Researcher: The target is O-acetyl-ADP-ribose deacetylase (Regulator of RNase III): MVDVTVTPEPVTELPDNTIFVFGSNKAGFHGGGAARYAHQHFGAEWGVGDGATGRCYAIDTMSGWEEMRAAVERFLAYAAEHPDLTFWVSRLGTGIAGYPVTEVASLFTHHGDNVVLPASFQTH

The starting nanobody, numbered sequentially along its chain, is: EVQLQESGGGLVQAGGSLRLSCAASGRTFNIATYGWFRQAPGKEREFVAEIILIRGSTYYADSVKGRFTISRDNAKNTVYLQMNSLKPEDTAVYYCAAEEYEPGDSAYWGQGTQVTVSS

Backbone model:
């Protein structure tokens, strides 16, 4: 599972036992981009901006860096508690939230085997 | 592609009000959300407000709730930020941003407009 694949950019389908991890606003108003797609296609619930929702996991990327770091930490703990699932992390935080890719990637340096990152979060 | 241009910034006394505008041009039909962000000198850019066009839903950073209102005029492709009860801590460059309906690489950003709140 570790680095067998990278998260597609964009994600349009989910394999069995796979969770889409996407960037959300605090309110869970999934109106555009990956959040809209997650809501439309993967069961992410309107109004849920943090945590497991449908076939997804929402990470609040819009409430400031410290809140995002804490949200990523919660996600990584959640993923470690569910080793039977694979988590496909999107390029969250780098779209409208506006963080540099290198800063966001640094939050995922330490992760379990069942967490898959996009190619853009790999060190070059 | 979408171009965003902010206007309406300036100098205002604490307790005053200001309305920022963000004019959108180009392929604006595909835009799903507009947002306002701000950056003070030496600080990270922070979220201020967002409007989701299809539902008209709005949400705000805690630091501005009750004081700022985001709205839009769809006919003019323009988004507004009404800022009331301004405080010196609201001093920043304010940026308009946009995100499309479909997943993709880009958020669109304006060049920013300066807001300065004096005591």
């Amino acid at each position: 599972m570790v680095d067998v694949t990278v998260t597609p950019e964009p994600v349009t389908e989910l394999p069995d036992n796979t969770i889409f991890v996407f960037g959300s606003n605090k309110a869970g108003f999934h109106g555009g981009g990956a959040a809209r797609y997650a809501h439309q296609h993967f069961g992410a619930e309107w109004g849920v901006g943090d945590g497991a929702t449908g076939r997804c996991y929402a990470i609040d990327t819009m409430s400031g860096w410290e809140e995002m770091r804490a949200a990523v930490e919660r996600f990584l703990a959640y993923a470690a508690e569910h080793p039977d699932l694979t988590f496909w992390v999107s390029r969250l935080g780098t779209g409208i939230a506006g963080y540099p890719v290198t800063e966001v990637a640094s939050l995922f340096t330490h992760h379990g085997d069942n967490v898959v990152l996009p190619a853009s979060f790999q060190t070059h | 592609e979408v171009q965003l241009q902010e206007s309406g910034g300036g100098l205002v006394q604490a307790g005053g009000s200001l309305r920022l505008s963000c004019a959108a041009s180009g392929r604006t039909f595909n835009i799903a959300t507009y947002g306002w962000f701000r950056q003070a000198p030496g600080k990270e850019r922070e979220f201020v407000a967002e409007i989701i066009l299809i539902r008209g839903s709005t949400y705000y950073a805690d630091s501005v709730k009750g004081r700022f209102t985001i709205s839009r005029d769809n006919a003019k492709n323009t988004v507004y930020l009404q800022m009331n009860s301004l405080k010196p801590e609201d001093t920043a460059v304010y940026y308009c941003a946009a995100e499309e309906y479909e997943p993709g690489d880009s958020a669109y950003w304006g060049q920013g407009t300066q807001v300065t709140v004096s005591s």

Modeller: All structures and binding effects here are computed, not measured.

Researcher: The first trial puts phenylalanine in place of Glu99 and serine in place of Tyr101, in the binder's CDR3. What happens?

Modeller: Computed binding goes down sharply. In the parent, Glu99 lies against target Gly32 and Ile96, while Tyr101 rests on target Arg36 and makes a backbone hydrogen bond with Gly33. The variant cannot be placed reliably, so neither mutation can be singled out.

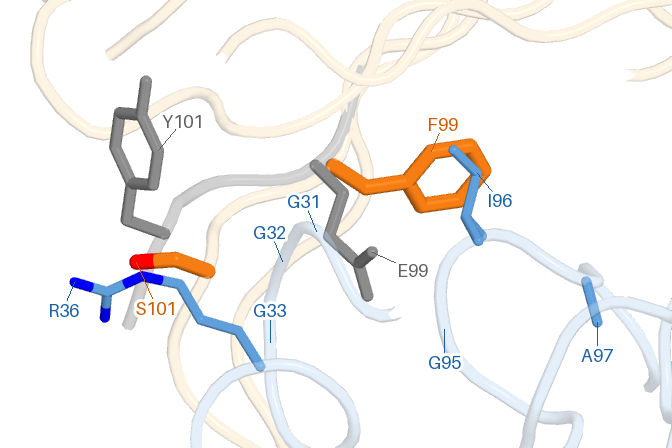
Phenylalanine in place of Glu99 and serine in place of Tyr101, with old side chains gray, new ones orange and target residues, including Gly32, Arg36 and Ile96, blue. The close-ups each come from a single predicted structure, whose polar contacts are dashed; the text follows the consensus of the predictions, so the two can differ.

Researcher: What about arginine in place of Ser57, in CDR2, with glutamate in place of Tyr101?

Modeller: That is predicted to impair binding. Arg57 still meets target Phe29, and Glu101 keeps the tyrosine's contacts while adding a salt bridge to target Arg36. Binder Pro103 loses contact with target Gly33 and Ala34, but the contacts do not clearly explain the decline.

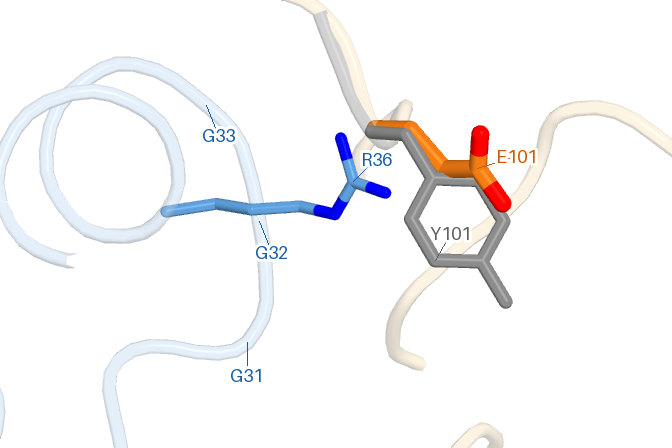
Glutamate in place of Tyr101, beside target Gly33 and Arg36.

Researcher: And methionine in place of Ala98 with glutamine in place of Tyr101, both in CDR3?

Modeller: Predicted affinity decreases greatly, and no dependable binding mode emerges. Ala98 only grazes target Ile96. A long methionine may not fit there, or glutamine may replace the tyrosine poorly against target Arg36.

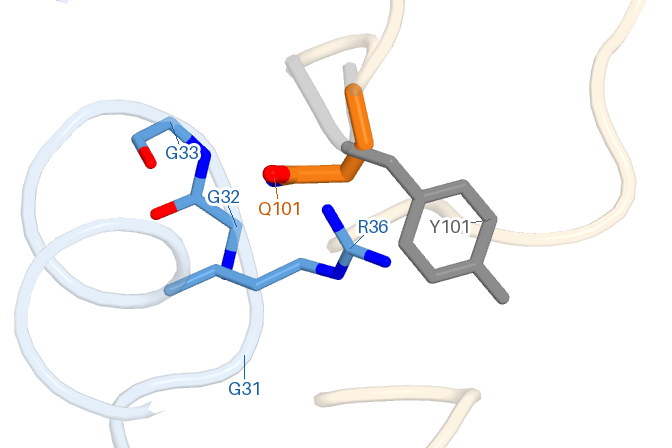
Glutamine in place of Tyr101, near target Gly33 and Arg36.

Researcher: Further along CDR3, how do serine in place of Glu102 and threonine in place of Gly104 fare?

Modeller: They are predicted to improve binding, and this design becomes the parent. Glu102's salt bridge to target Arg36 gives way to a faint serine contact with Gly33, and position 104 has no lasting partner before or after. Binder Pro103 again leaves target Gly33 and Ala34, so that loss need not be costly. The contacts do not explain the gain, though replacing a flexible glycine might steady the loop.

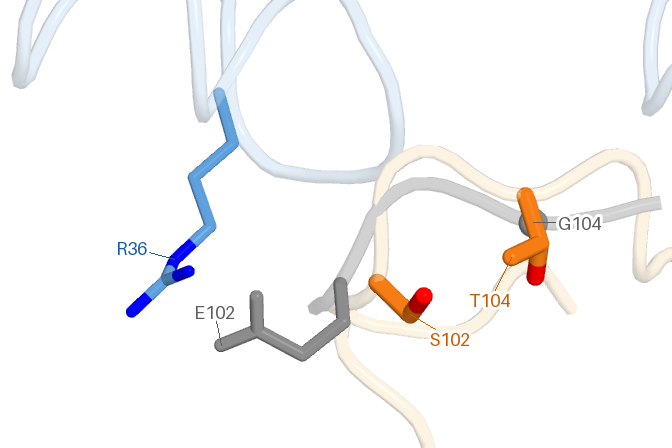
Serine in place of Glu102 and threonine in place of Gly104, with target Arg36.

Researcher: What follows from threonine in place of Ala97 and aspartate in place of Glu99, early in CDR3?

Modeller: Computed binding goes down. Thr97 keeps the contact with target Ile96, but the shorter Asp99 loses it and retains only Gly32. Binder Tyr101 also loses its backbone bond to target Gly33, while Thr104 gains target Pro10. Glutamate's extra reach may matter.

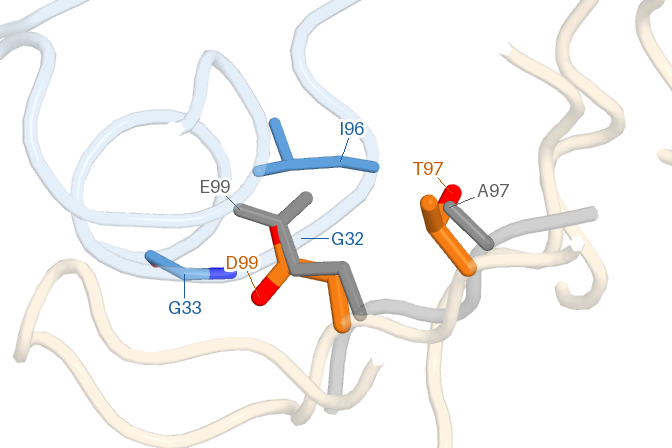
Aspartate in place of Glu99 and threonine in place of Ala97, by target Gly32, Gly33 and Ile96.

Researcher: Take glycine in place of Ala32, in the binder's CDR1, with isoleucine in place of Glu99.

Modeller: The pair is predicted to be highly damaging, and the bound arrangement is uncertain. Ala32 lightly brushes target Gly31 and Gly32. Glycine could loosen CDR1, or a branched isoleucine could fit poorly where Glu99 runs along target Gly32 and Ile96.

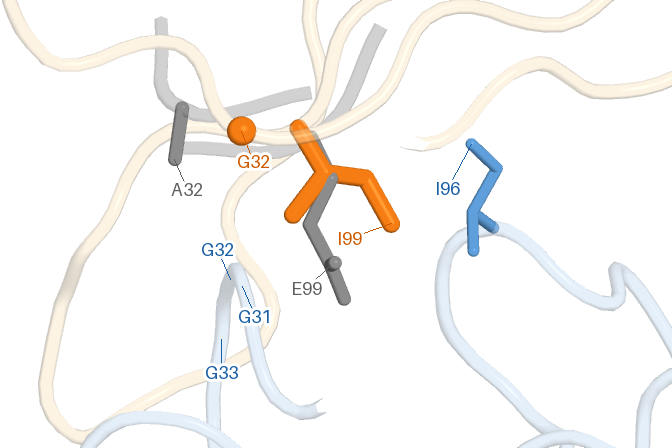
Isoleucine in place of Glu99 and glycine in place of Ala32, with target Gly31, Gly32 and Ile96.

Researcher: What of methionine in place of Pro103 and glutamine in place of Asp105, in CDR3?

Modeller: Predicted affinity decreases steeply. Pro103 sits against target Pro10 and Tyr37, and Asp105 forms a salt bridge with target Arg91. The variant has no trustworthy placement, perhaps because it gives up a rigid ring and a charge together.

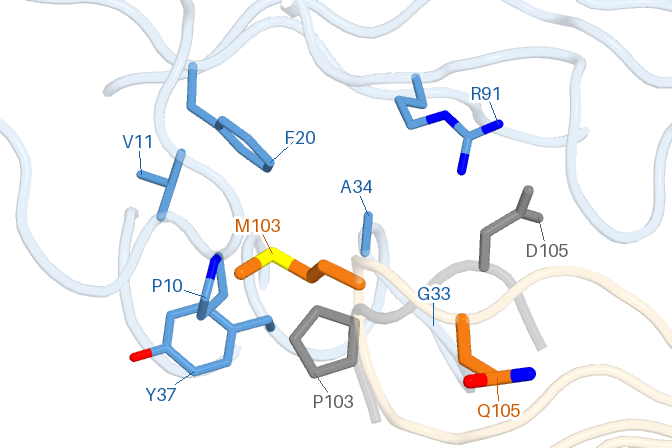
Methionine in place of Pro103 and glutamine in place of Asp105, near target Pro10, Tyr37 and Arg91.

Researcher: And valine in place of Ile52, in CDR2, with serine in place of Thr104?

Modeller: These are predicted to be neutral, so the parent stays. The smaller Val52 keeps target Gly31 but loses Phe29, suggesting some slack here. Neither residue at 104 holds a steady contact.

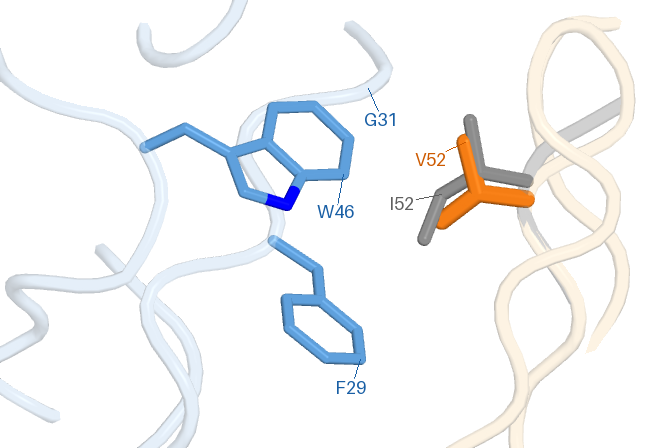
Valine in place of Ile52, beside target Phe29, Gly31 and Trp46.

Researcher: How about tryptophan in place of Tyr101 and proline in place of Ser102?

Modeller: They are predicted to impair binding severely, leaving no convincing complex. Both original residues lie by target Gly33, where the two backbones meet. A larger ring might crowd that approach, and proline might bend the loop away.

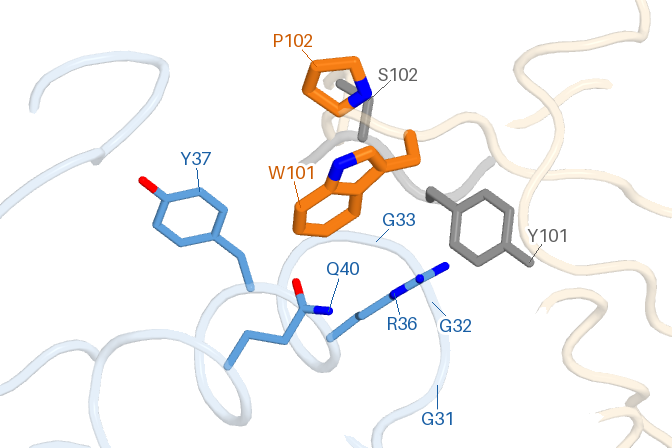
Tryptophan in place of Tyr101 and proline in place of Ser102, with target Gly33, Arg36 and Tyr37.

Researcher: In CDR2, what do isoleucine in place of Arg55 and phenylalanine in place of Tyr59 do?

Modeller: Computed binding goes far down. Arg55 hydrogen-bonds to target His39 and leans on Trp46, while Tyr59 covers target Asn25, Lys26, Ala27 and Phe29. Both mutations remove polar groups, but without a reliable structure the cause stays open.

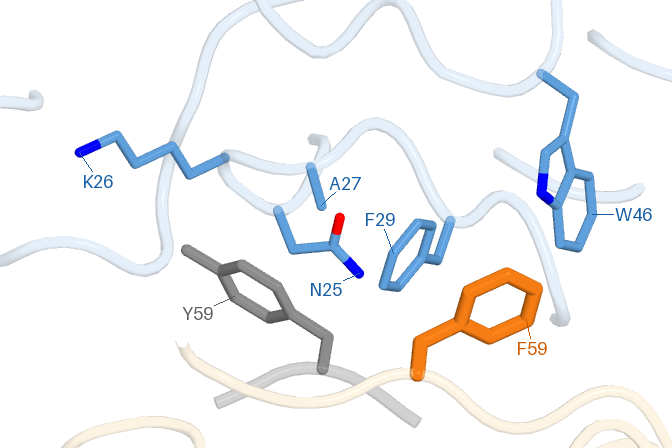
Phenylalanine in place of Tyr59, by target Asn25, Lys26, Ala27 and Phe29.

Researcher: Suppose CDR3 has phenylalanine in place of Tyr101 and glutamate in place of Ser102.

Modeller: That is predicted to be strongly deleterious, with no settled position on the target. Glutamate restores the starting residue, and phenylalanine only removes a hydroxyl from the ring beside target Arg36. The parent's contacts do not account for so large a loss.

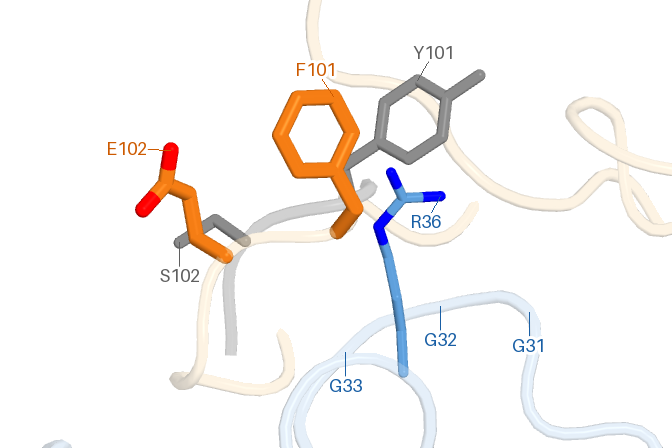
Phenylalanine in place of Tyr101 and glutamate in place of Ser102, near target Gly33 and Arg36.

Researcher: And isoleucine in place of Glu50, in CDR2, with valine in place of Pro103?

Modeller: Predicted affinity decreases greatly, and the complex is poorly defined. Isoleucine's side chain cannot supply Glu50's hydrogen bond to target Asn25, and valine lacks the ring that meets target Pro10 and Tyr37. Either could be responsible.

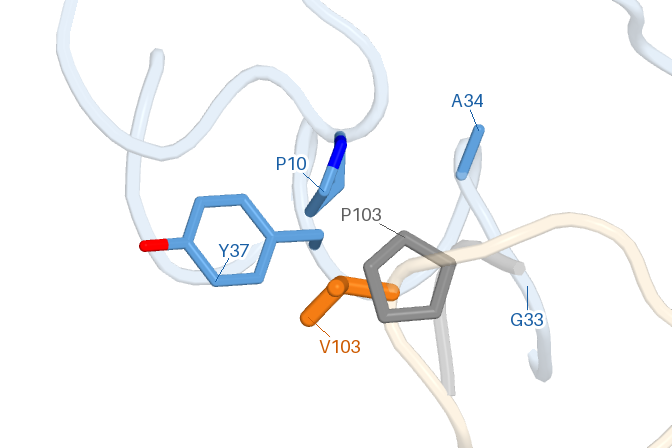
Valine in place of Pro103, beside target Pro10 and Tyr37.

Researcher: What about aspartate in place of Glu100 and isoleucine in place of Tyr101, in CDR3?

Modeller: Computed binding goes up, and both are carried into the new parent. Asp100 preserves the backbone hydrogen bond to target Gly33. Ile101 loses its own bond to that glycine but still lies against target Arg36, and binder Thr104 gains target Pro10. A compact aliphatic group may suit the arginine's hydrocarbon stem, though the credit cannot be divided between the mutations.

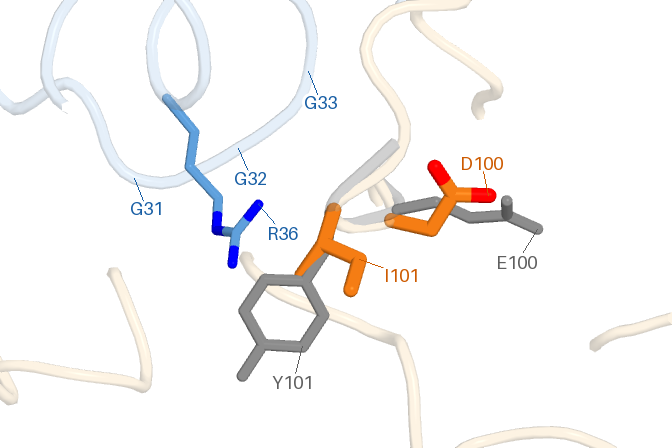
Isoleucine in place of Tyr101 and aspartate in place of Glu100, with target Gly33 and Arg36.

Researcher: How does valine in place of Thr33, in CDR1, fare with isoleucine in place of Ser57?

Modeller: Predicted affinity is about unchanged, and the parent is kept. Thr33 skims target Gly31, Gly32 and Ile96, whereas valine settles on Gly31. Ile57 keeps target Phe29, and both it and binder Ile52 gain target Trp46, so added hydrophobic contact does not automatically help.

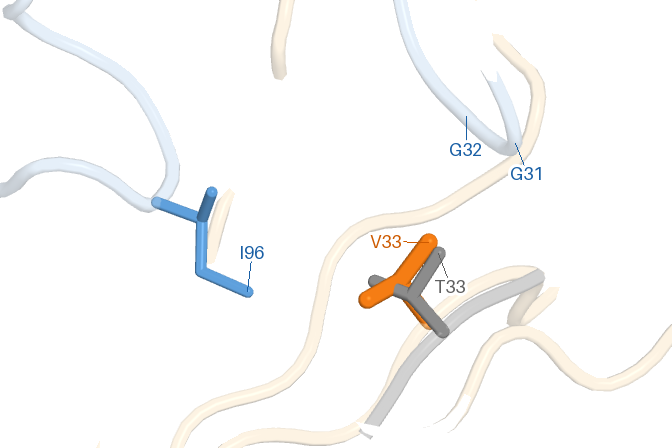
Valine in place of Thr33, near target Gly31, Gly32 and Ile96.

Researcher: And valine in place of Thr33 with glycine in place of Arg55?

Modeller: This is predicted to be tolerated, without displacing the parent. Val33 again meets target Gly31, while Gly55 gives up target His39 and Trp46. Those contacts look dispensable here, so their removal alone may not explain the earlier loss with Ile55 and Phe59.

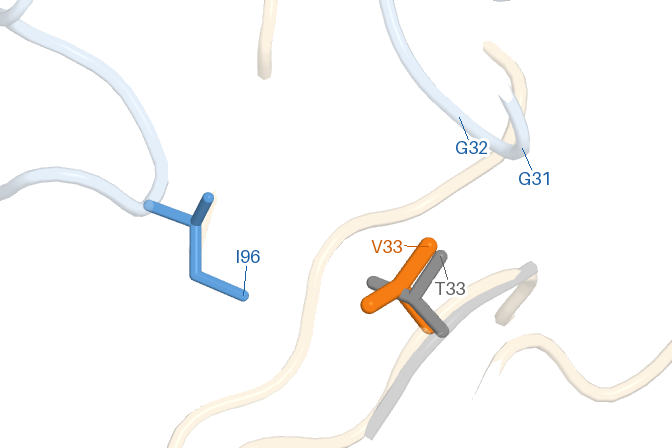
Valine in place of Thr33, with target Gly31, Gly32 and Ile96.

Researcher: What happens with serine in place of the binder's Phe29, in CDR1, and leucine in place of Tyr59?

Modeller: The pair is predicted to be beneficial and becomes the parent. Binder position 29 has no persistent target contact either way. Tyr59 was touching target Asn25 and Ala27, and leucine keeps only Asn25. These contacts leave the gain unexplained, and either mutation could supply it.

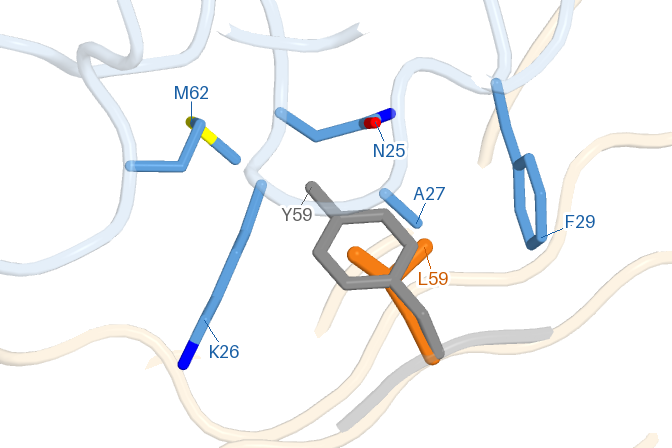
Leucine in place of Tyr59, by target Asn25, Ala27 and Phe29.

Researcher: And valine in place of Ala32, in CDR1, with valine in place of Ile54, in CDR2?

Modeller: Computed binding goes down sharply. Val32 keeps the faint contacts with target Gly31 and Gly32 and adds one with Arg36, while Val54 loses a light touch on target Trp46. Binder Thr33, Ile52 and Glu99 gain contacts with target Gly31, Trp46 and Gly32, respectively, but Asp100 loses its backbone bond to target Gly33. Extra bulk at binder position 32 may disturb that pairing.

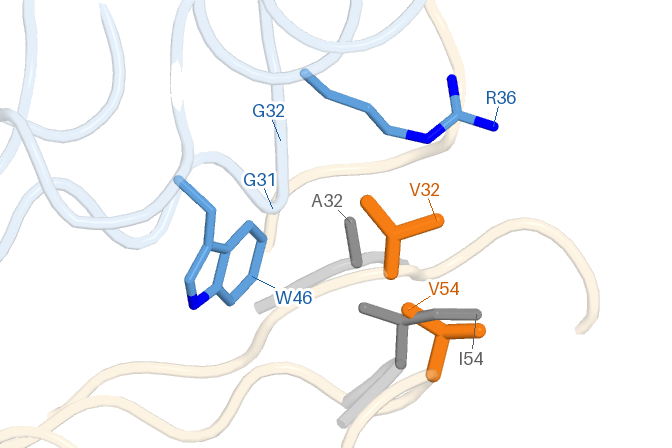
Valine in place of Ala32 and valine in place of Ile54, with target Gly31, Gly32, Arg36 and Trp46.

Researcher: Which design is best overall?

Modeller: The one carrying Ser29, Leu59, Asp100, Ile101, Ser102 and Thr104. Its predicted binding is far better than the starting design's, and its interface is modelled with confidence. Its sequence is: EVQLQESGGGLVQAGGSLRLSCAASGRTSNIATYGWFRQAPGKEREFVAEIILIRGSTLYADSVKGRFTISRDNAKNTVYLQMNSLKPEDTAVYYCAAEDISPTDSAYWGQGTQVTVSS

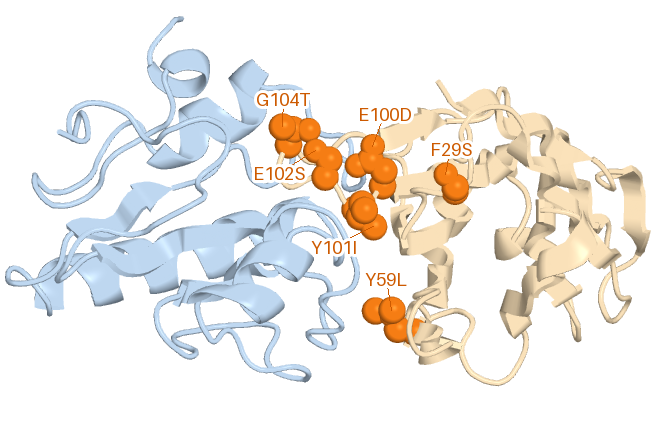
The whole final complex, with the target pale blue, the binder pale orange and side chains that differ from the start as orange spheres.

Researcher: What does this target want from a binder?

Modeller: The predictions favor hydrophobic cover for target Met62 and Ile96, supplied by framework Phe37, Phe47 and Trp109 and by CDR3 Ala97 and Ala107. Framework Glu44 and Arg45 hydrogen-bond to the target backbone at Trp65 and Gly98, and binder Asp62 pairs with target Lys26. Of these binder positions, only 97 is varied in a trial.

In CDR3, they favor a long, unbranched glutamate at 99 against target Ile96, a backbone bond from 100 to target Gly33, isoleucine at 101 against target Arg36, and proline at 103 against target Pro10 and Tyr37. Binder Thr104 also meets that Pro10, and Asp105 bonds to the backbone of target Ala34. In CDR2, polar Glu50 and aliphatic Leu59 meet target Asn25, while positions 52, 55 and 57 allow some variation around target Phe29 and Trp46.

The predictions disfavor variants that replace binder Ala32, Glu99 or Pro103, or put a polar residue or a different aromatic at 101, and they show no need for a salt bridge to target Arg36. Every trial pairs two mutations, so these preferences for single positions remain inferences.